Editing a minibinder against a DUF4351 domain-containing protein

The target is a DUF4351 domain-containing protein from Cyanophyceae.

Target sequence: MHTDLIFLVNGIKQTRVYQEAKEEGRQEARQEWQTNLLVRQLSKRFGKLSSNYIENINKLTIEQREDLGEALLDFVDISELEQWLKTHTDK

Starting binder: SEAEKYIDYLFKNGHESLGYQAMADLRIRQGLPEEAMKVIKKGEKAMSRADILQLEIEAYLGMKDHDKAKEKLQEAMKMAEKEAAEAVDANN

In silico complex, binder last:
Amino acid sequence: MHTDLIFLVNGIKQTRVYQEAKEEGRQEARQEWQTNLLVRQLSKRFGKLSSNYIENINKLTIEQREDLGEALLDFVDISELEQWLKTHTDK
Amino acid sequence: SEAEKYIDYLFKNGHESLGYQAMADLRIRQGLPEEAMKVIKKGEKAMSRADILQLEIEAYLGMKDHDKAKEKLQEAMKMAEKEAAEAVDANN
């Protein structure tokens, strides 16, 4: 609230640059929330995930993380996560 | 048990949301997902919607209700967008 008052006083806070910065922050936060959701669900099945899996999940697009979320419901073995990531993080 | 002592510690120290999450997790690990749902309902005002959805996914998988688990996961993914937007606005 108080930060909004500071920015809105100048009118500059409604500029394209300000709006683009806020959207970038939202997308980064969304990626972190989705990654945390996926990591929590996978960790319940397979224990603590290595940082490599977490990094690869974090590199996915938003659509790919959604796809992983549906796929993980059927995972029985950690190798299925590994294979899934290999086929979806190939850039 | 050690898990129950930890849960009691969380509640005694005002960590109500974490207390309900730990209790629901315990019931799921015990193979009692229906009991976990009761714990989730009891703690629904103390936990965020995102935390509730996380636990519901696990509980429905424990109940072997794949359709409900998928529904809750899809809802959680959509809420990640809303939660992210709210966190950015609050943080400024």

Every structure here, and every judgment of whether an edit helps or harms binding, is computed rather than measured.

Step 1. H66E is assessed on the starting design, and the predicted verdict is a large loss. His66, on binder helix 5, rests against target Leu73 and Asp74 and hydrogen-bonds to the aspartate. With glutamate, the binder cannot be placed reliably, plausibly because two negative charges now face each other.

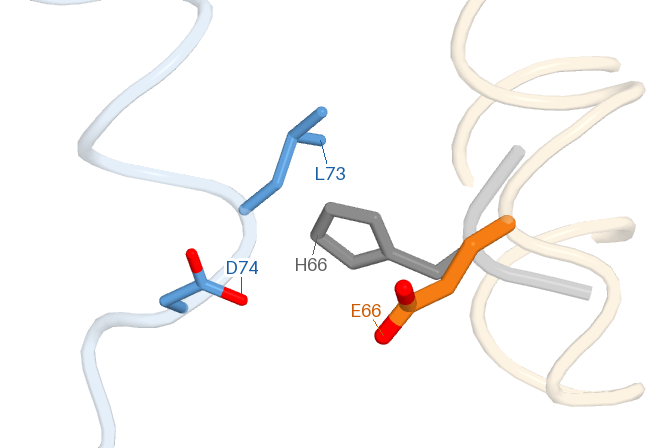
H66E laid onto the earlier pose, with the old side chain gray, the new one orange, and target Leu73 and Asp74 blue. Dashes in these pictures mark polar contacts in a single prediction; a bond that most other predictions lack is treated as absent in the text.

Step 2. The binder is changed by Q54W, and predicted binding is impaired. Gln54, on helix 4, lies against target Leu37 and Arg40 and hydrogen-bonds with Gln41. The variant has no dependable pose, but a bulky indole probably cannot reproduce the glutamine's polar fit.

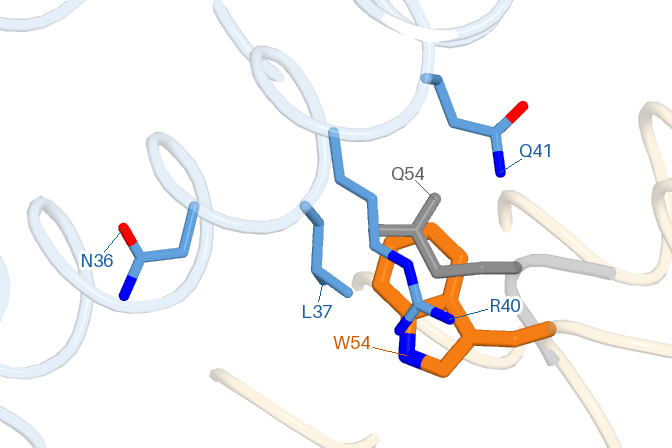
Q54W beside target Leu37, Arg40 and Gln41.

Step 3. Engineered into the running best, V88G is predicted to preserve binding. Val88, near the end of helix 5, touches target Gly25 and Arg26, whereas glycine makes no lasting contact. Binder Met77 meanwhile picks up target Arg65. The valine's packing appears dispensable, though the edit is not kept.

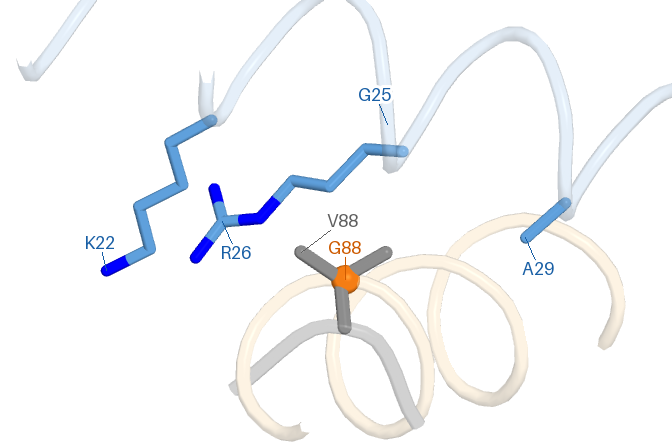
V88G near target Gly25 and Arg26.

Step 4. For modelled binding, H66W is severely detrimental. No trustworthy pose remains to show what replaces the histidine's contacts with target Leu73 and Asp74. Tryptophan is uncharged, so charge alone cannot explain this position's sensitivity; shape and hydrogen-bond geometry probably matter too.

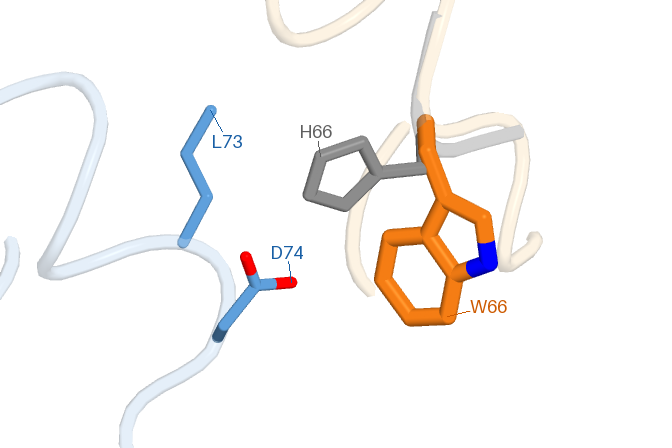
H66W laid onto the earlier pose, by target Leu73 and Asp74.

Step 5. For A80M, the computed verdict is a large loss. Ala80, on helix 5, sits against target Trp33, and with methionine the complex becomes uncertain. Although methionine often pairs well with aromatic rings, the helix may pass too close here to leave it room.

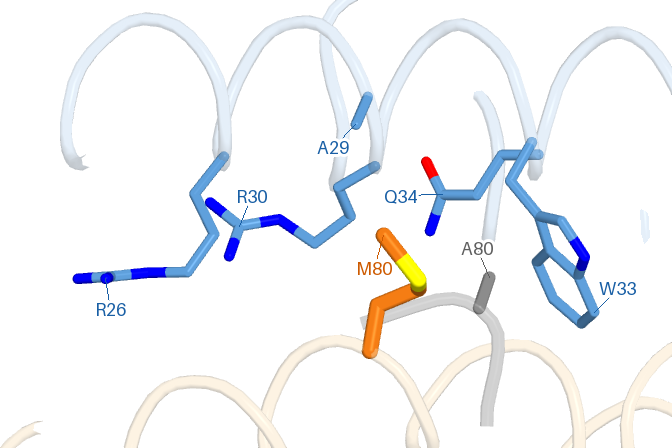
A80M among target Arg30, Trp33 and Gln34.

Step 6. The edit I57V has no net effect on predicted binding. Ile57, on helix 4, presses against target Gln41; the shorter valine only grazes Gln41, Arg45 and Leu73. The binder shifts, its His66 losing the hydrogen bond to target Asp74 while its Lys70 gains a salt bridge there. These and other exchanges may cancel, and the edit is set aside.

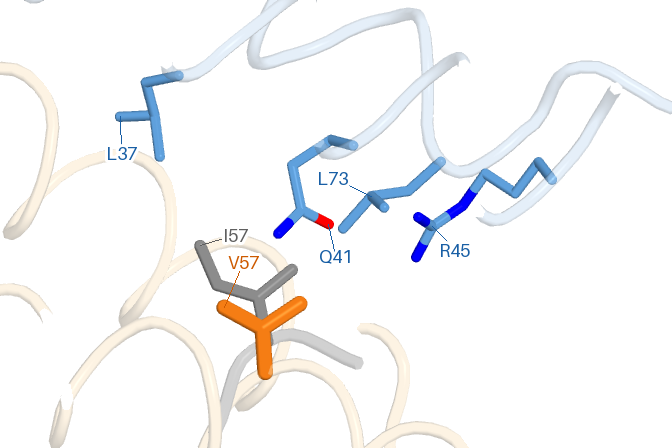
I57V with target Gln41, Arg45 and Leu73.

Step 7. Built into the running best, I57Y is expected to loosen binding greatly. Isoleucine's contact with target Gln41 gives way to an unresolved placement. Since valine is tolerated, the site seems to accept a little less volume more readily than a large ring.

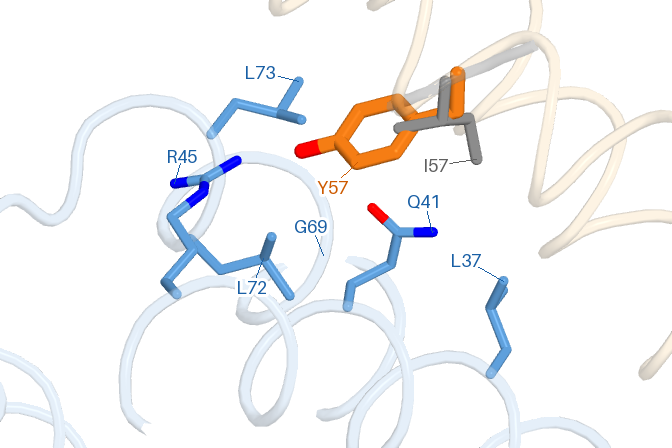
I57Y laid onto the earlier pose, near target Leu37, Gln41, Arg45 and Leu73.

Step 8. For predicted binding, D89S is neutral. Binder Asp89 forms salt bridges with target Lys22 and Arg26, and serine holds neither. Such pairs at an interface's edge may be worth little, or a new bridge from binder Lys70 to target Glu70 may compensate. The starting design remains the running best.

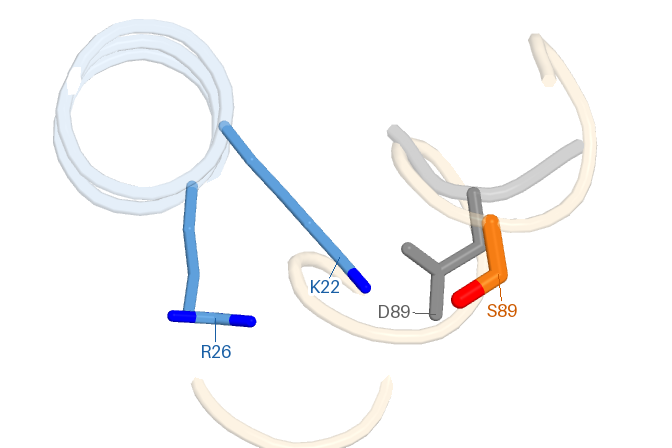
D89S opposite target Lys22 and Arg26.

Step 9. M77F is assessed, and the predicted verdict is a gain. Met77, on helix 5, contacts target Gln34, Leu37, Leu38 and Glu66. Phenylalanine gives up Leu38 but adds Arg65 and Gly69, so its flat, rigid ring may better fill the space between these helical stretches of the target. Nearby contacts also rearrange, and binder Leu73 now meets target Leu73. M77F is carried forward.

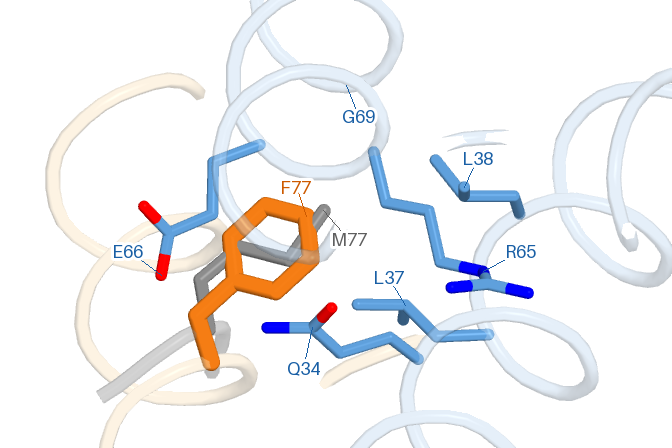
M77F amid target Gln34, Leu37, Leu38, Arg65, Glu66 and Gly69.

Step 10. The binder is changed by A80G, and modelled binding is enhanced. Alanine leans on target Trp33, while glycine scarcely brushes it. Contacts alone do not explain the gain, but together with A80M it suggests that the tryptophan needs clearance. A80G joins M77F in the running best.

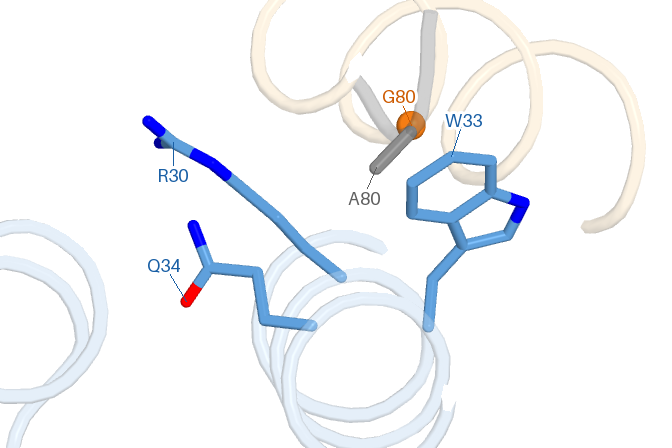
A80G beside target Arg30, Trp33 and Gln34.

Step 11. Introduced together, I57V+A76T sharply weaken predicted binding. Beforehand, binder Ile57 meets target Gln41, and binder Ala76 nestles against target Trp33 and Leu37; afterward, no pose is convincing. I57V was neutral on the starting design, so suspicion falls on the branched, polar threonine, although it is not tested alone.

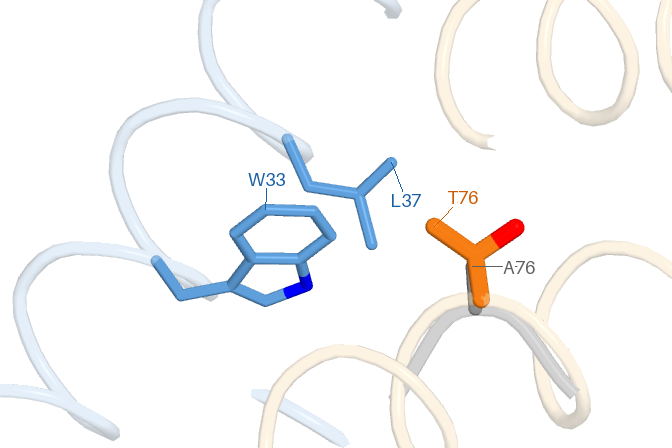
A76T next to target Trp33 and Leu37.

Step 12. For computed binding, K70W is strongly detrimental. In the running best, Lys70 on helix 5 forms a salt bridge with target Glu70. Tryptophan still touches that glutamate and reaches target Leu73, but carries no charge. The added packing apparently cannot repay the lost ion pair or the cost of fitting the ring.

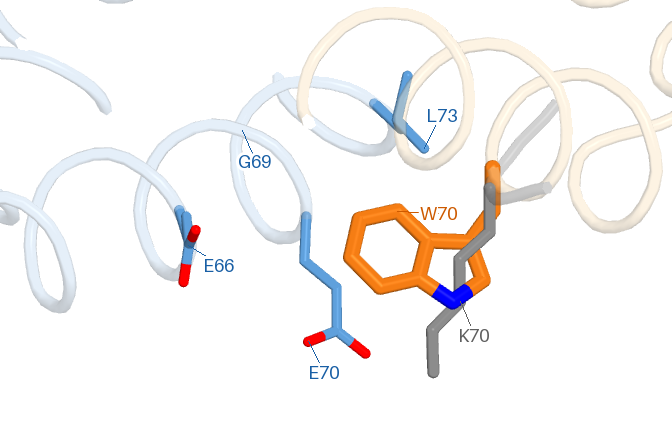
K70W by target Glu70 and Leu73.

Step 13. For H66R+M79L, the predicted verdict is a gain. Binder Arg66 replaces histidine's hydrogen bond to target Asp74 with a salt bridge and also hydrogen-bonds to the backbone of target Glu70. Farther along helix 5, Leu79 settles against target Trp33, where Met79 had no stable contact, and binder Glu83 gains a hydrogen bond to that ring. Either edit could be responsible, and both are kept.

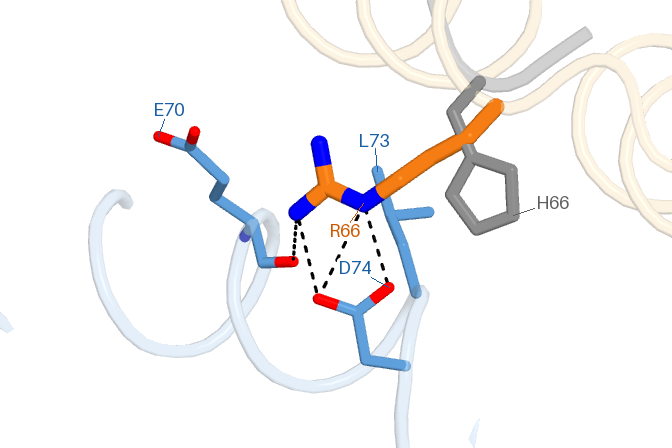
H66R with target Glu70, Leu73 and Asp74.

Step 14. The binder receives S17G, and predicted binding stays about the same. At this position on helix 2, neither serine nor glycine makes a persistent contact with the target, which fits the outcome. The serine stays.

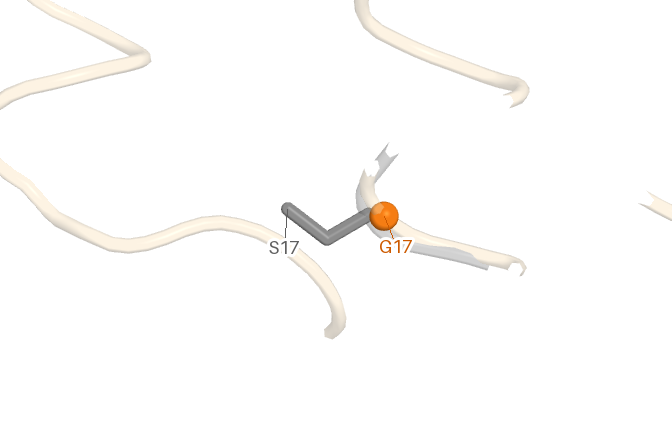
S17G, with no target residue close enough to draw.

Step 15. Placed in the running best, A76P is expected to loosen binding markedly. Proline retains alanine's contacts with target Trp33 and Leu37 and adds Gln34, but binder Gln21 loses its hydrogen bond to target Arg40, and other polar contacts rearrange. Proline lacks the backbone NH that a helix relies on, so it may distort helix 5.

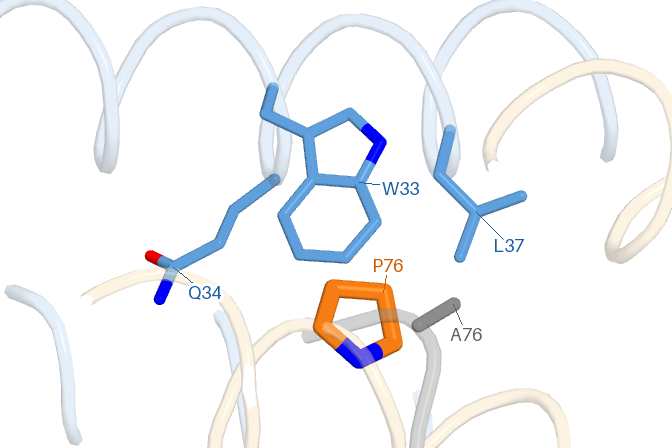
A76P near target Trp33, Gln34 and Leu37, with the old binder laid onto the new pose.

Step 16. For modelled binding, A76V+F77K is highly detrimental. Binder Val76 still touches target Trp33 and Leu37. Binder Lys77 forms a salt bridge with target Glu66 but abandons the ring's contacts with Gln34, Leu37 and Gly69, and binder Gln54 loses its hydrogen bonding to target Gln41. Lost packing, a partly buried charge and crowding by valine could each contribute.

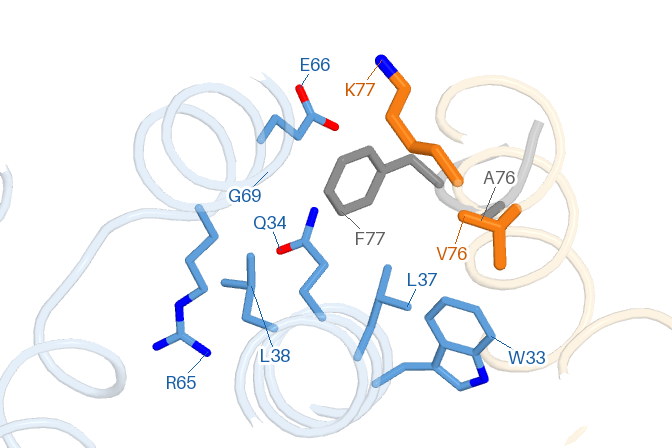
A76V+F77K among target Trp33, Gln34, Leu37, Glu66 and Gly69.

Step 17. G80W+A84D is assessed, and the computed verdict is a large loss. Where glycine only skimmed target Trp33, tryptophan spreads across Arg26, Arg30 and Trp33. Binder Asp84 trades alanine's packing against target Ala29 and Arg30 for a salt bridge to Arg26, while binder Glu81 loses its bridge to Arg30. Crowding at position 80 would fit the earlier steps, but the two edits cannot be separated.

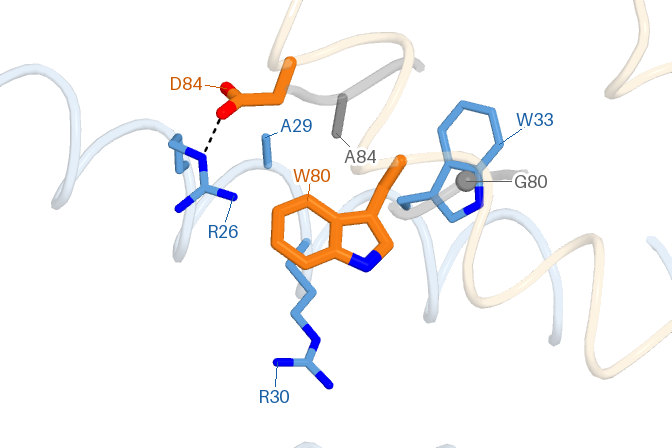
G80W+A84D against target Arg26, Ala29, Arg30 and Trp33.

The best design overall comes from step 13, carries H66R+M77F+M79L+A80G, and is predicted to bind far better than the start.

Its sequence: SEAEKYIDYLFKNGHESLGYQAMADLRIRQGLPEEAMKVIKKGEKAMSRADILQLEIEAYLGMKDRDKAKEKLQEAFKLGEKEAAEAVDANN

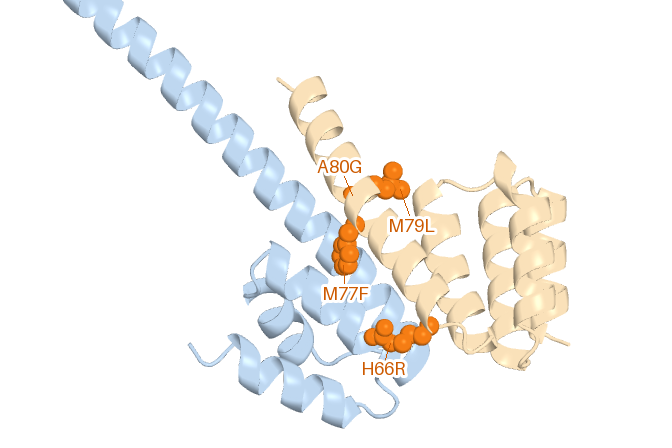
The final complex, with the target pale blue, the binder pale orange and the side chains that differ from the start as orange spheres.

The predictions favor a binder that lays helix 5 closely along the target's helices. At the centre, they prefer phenylalanine at binder position 77, between target Leu37 and Gly69, and small residues facing target Trp33: alanine at 76 and glycine at 80. They also favor positive side chains at binder positions 66 and 70, opposite target Asp74 and Glu70, though arginine at 66 shares its credit with leucine at 79.

On helix 4, the predictions support keeping a hydrogen-bonding glutamine at 54 and a modest aliphatic residue at 57, both against target Gln41. Binder positions 17, 88 and 89 tolerate the smaller residues tried.

The changes they disfavor are an acid at 66, large aromatic rings at 54, 57, 66 or 70, bulk at 80 and proline at 76. Branched residues at 76 and lysine at 77 also look worth avoiding, although that evidence comes only from paired edits.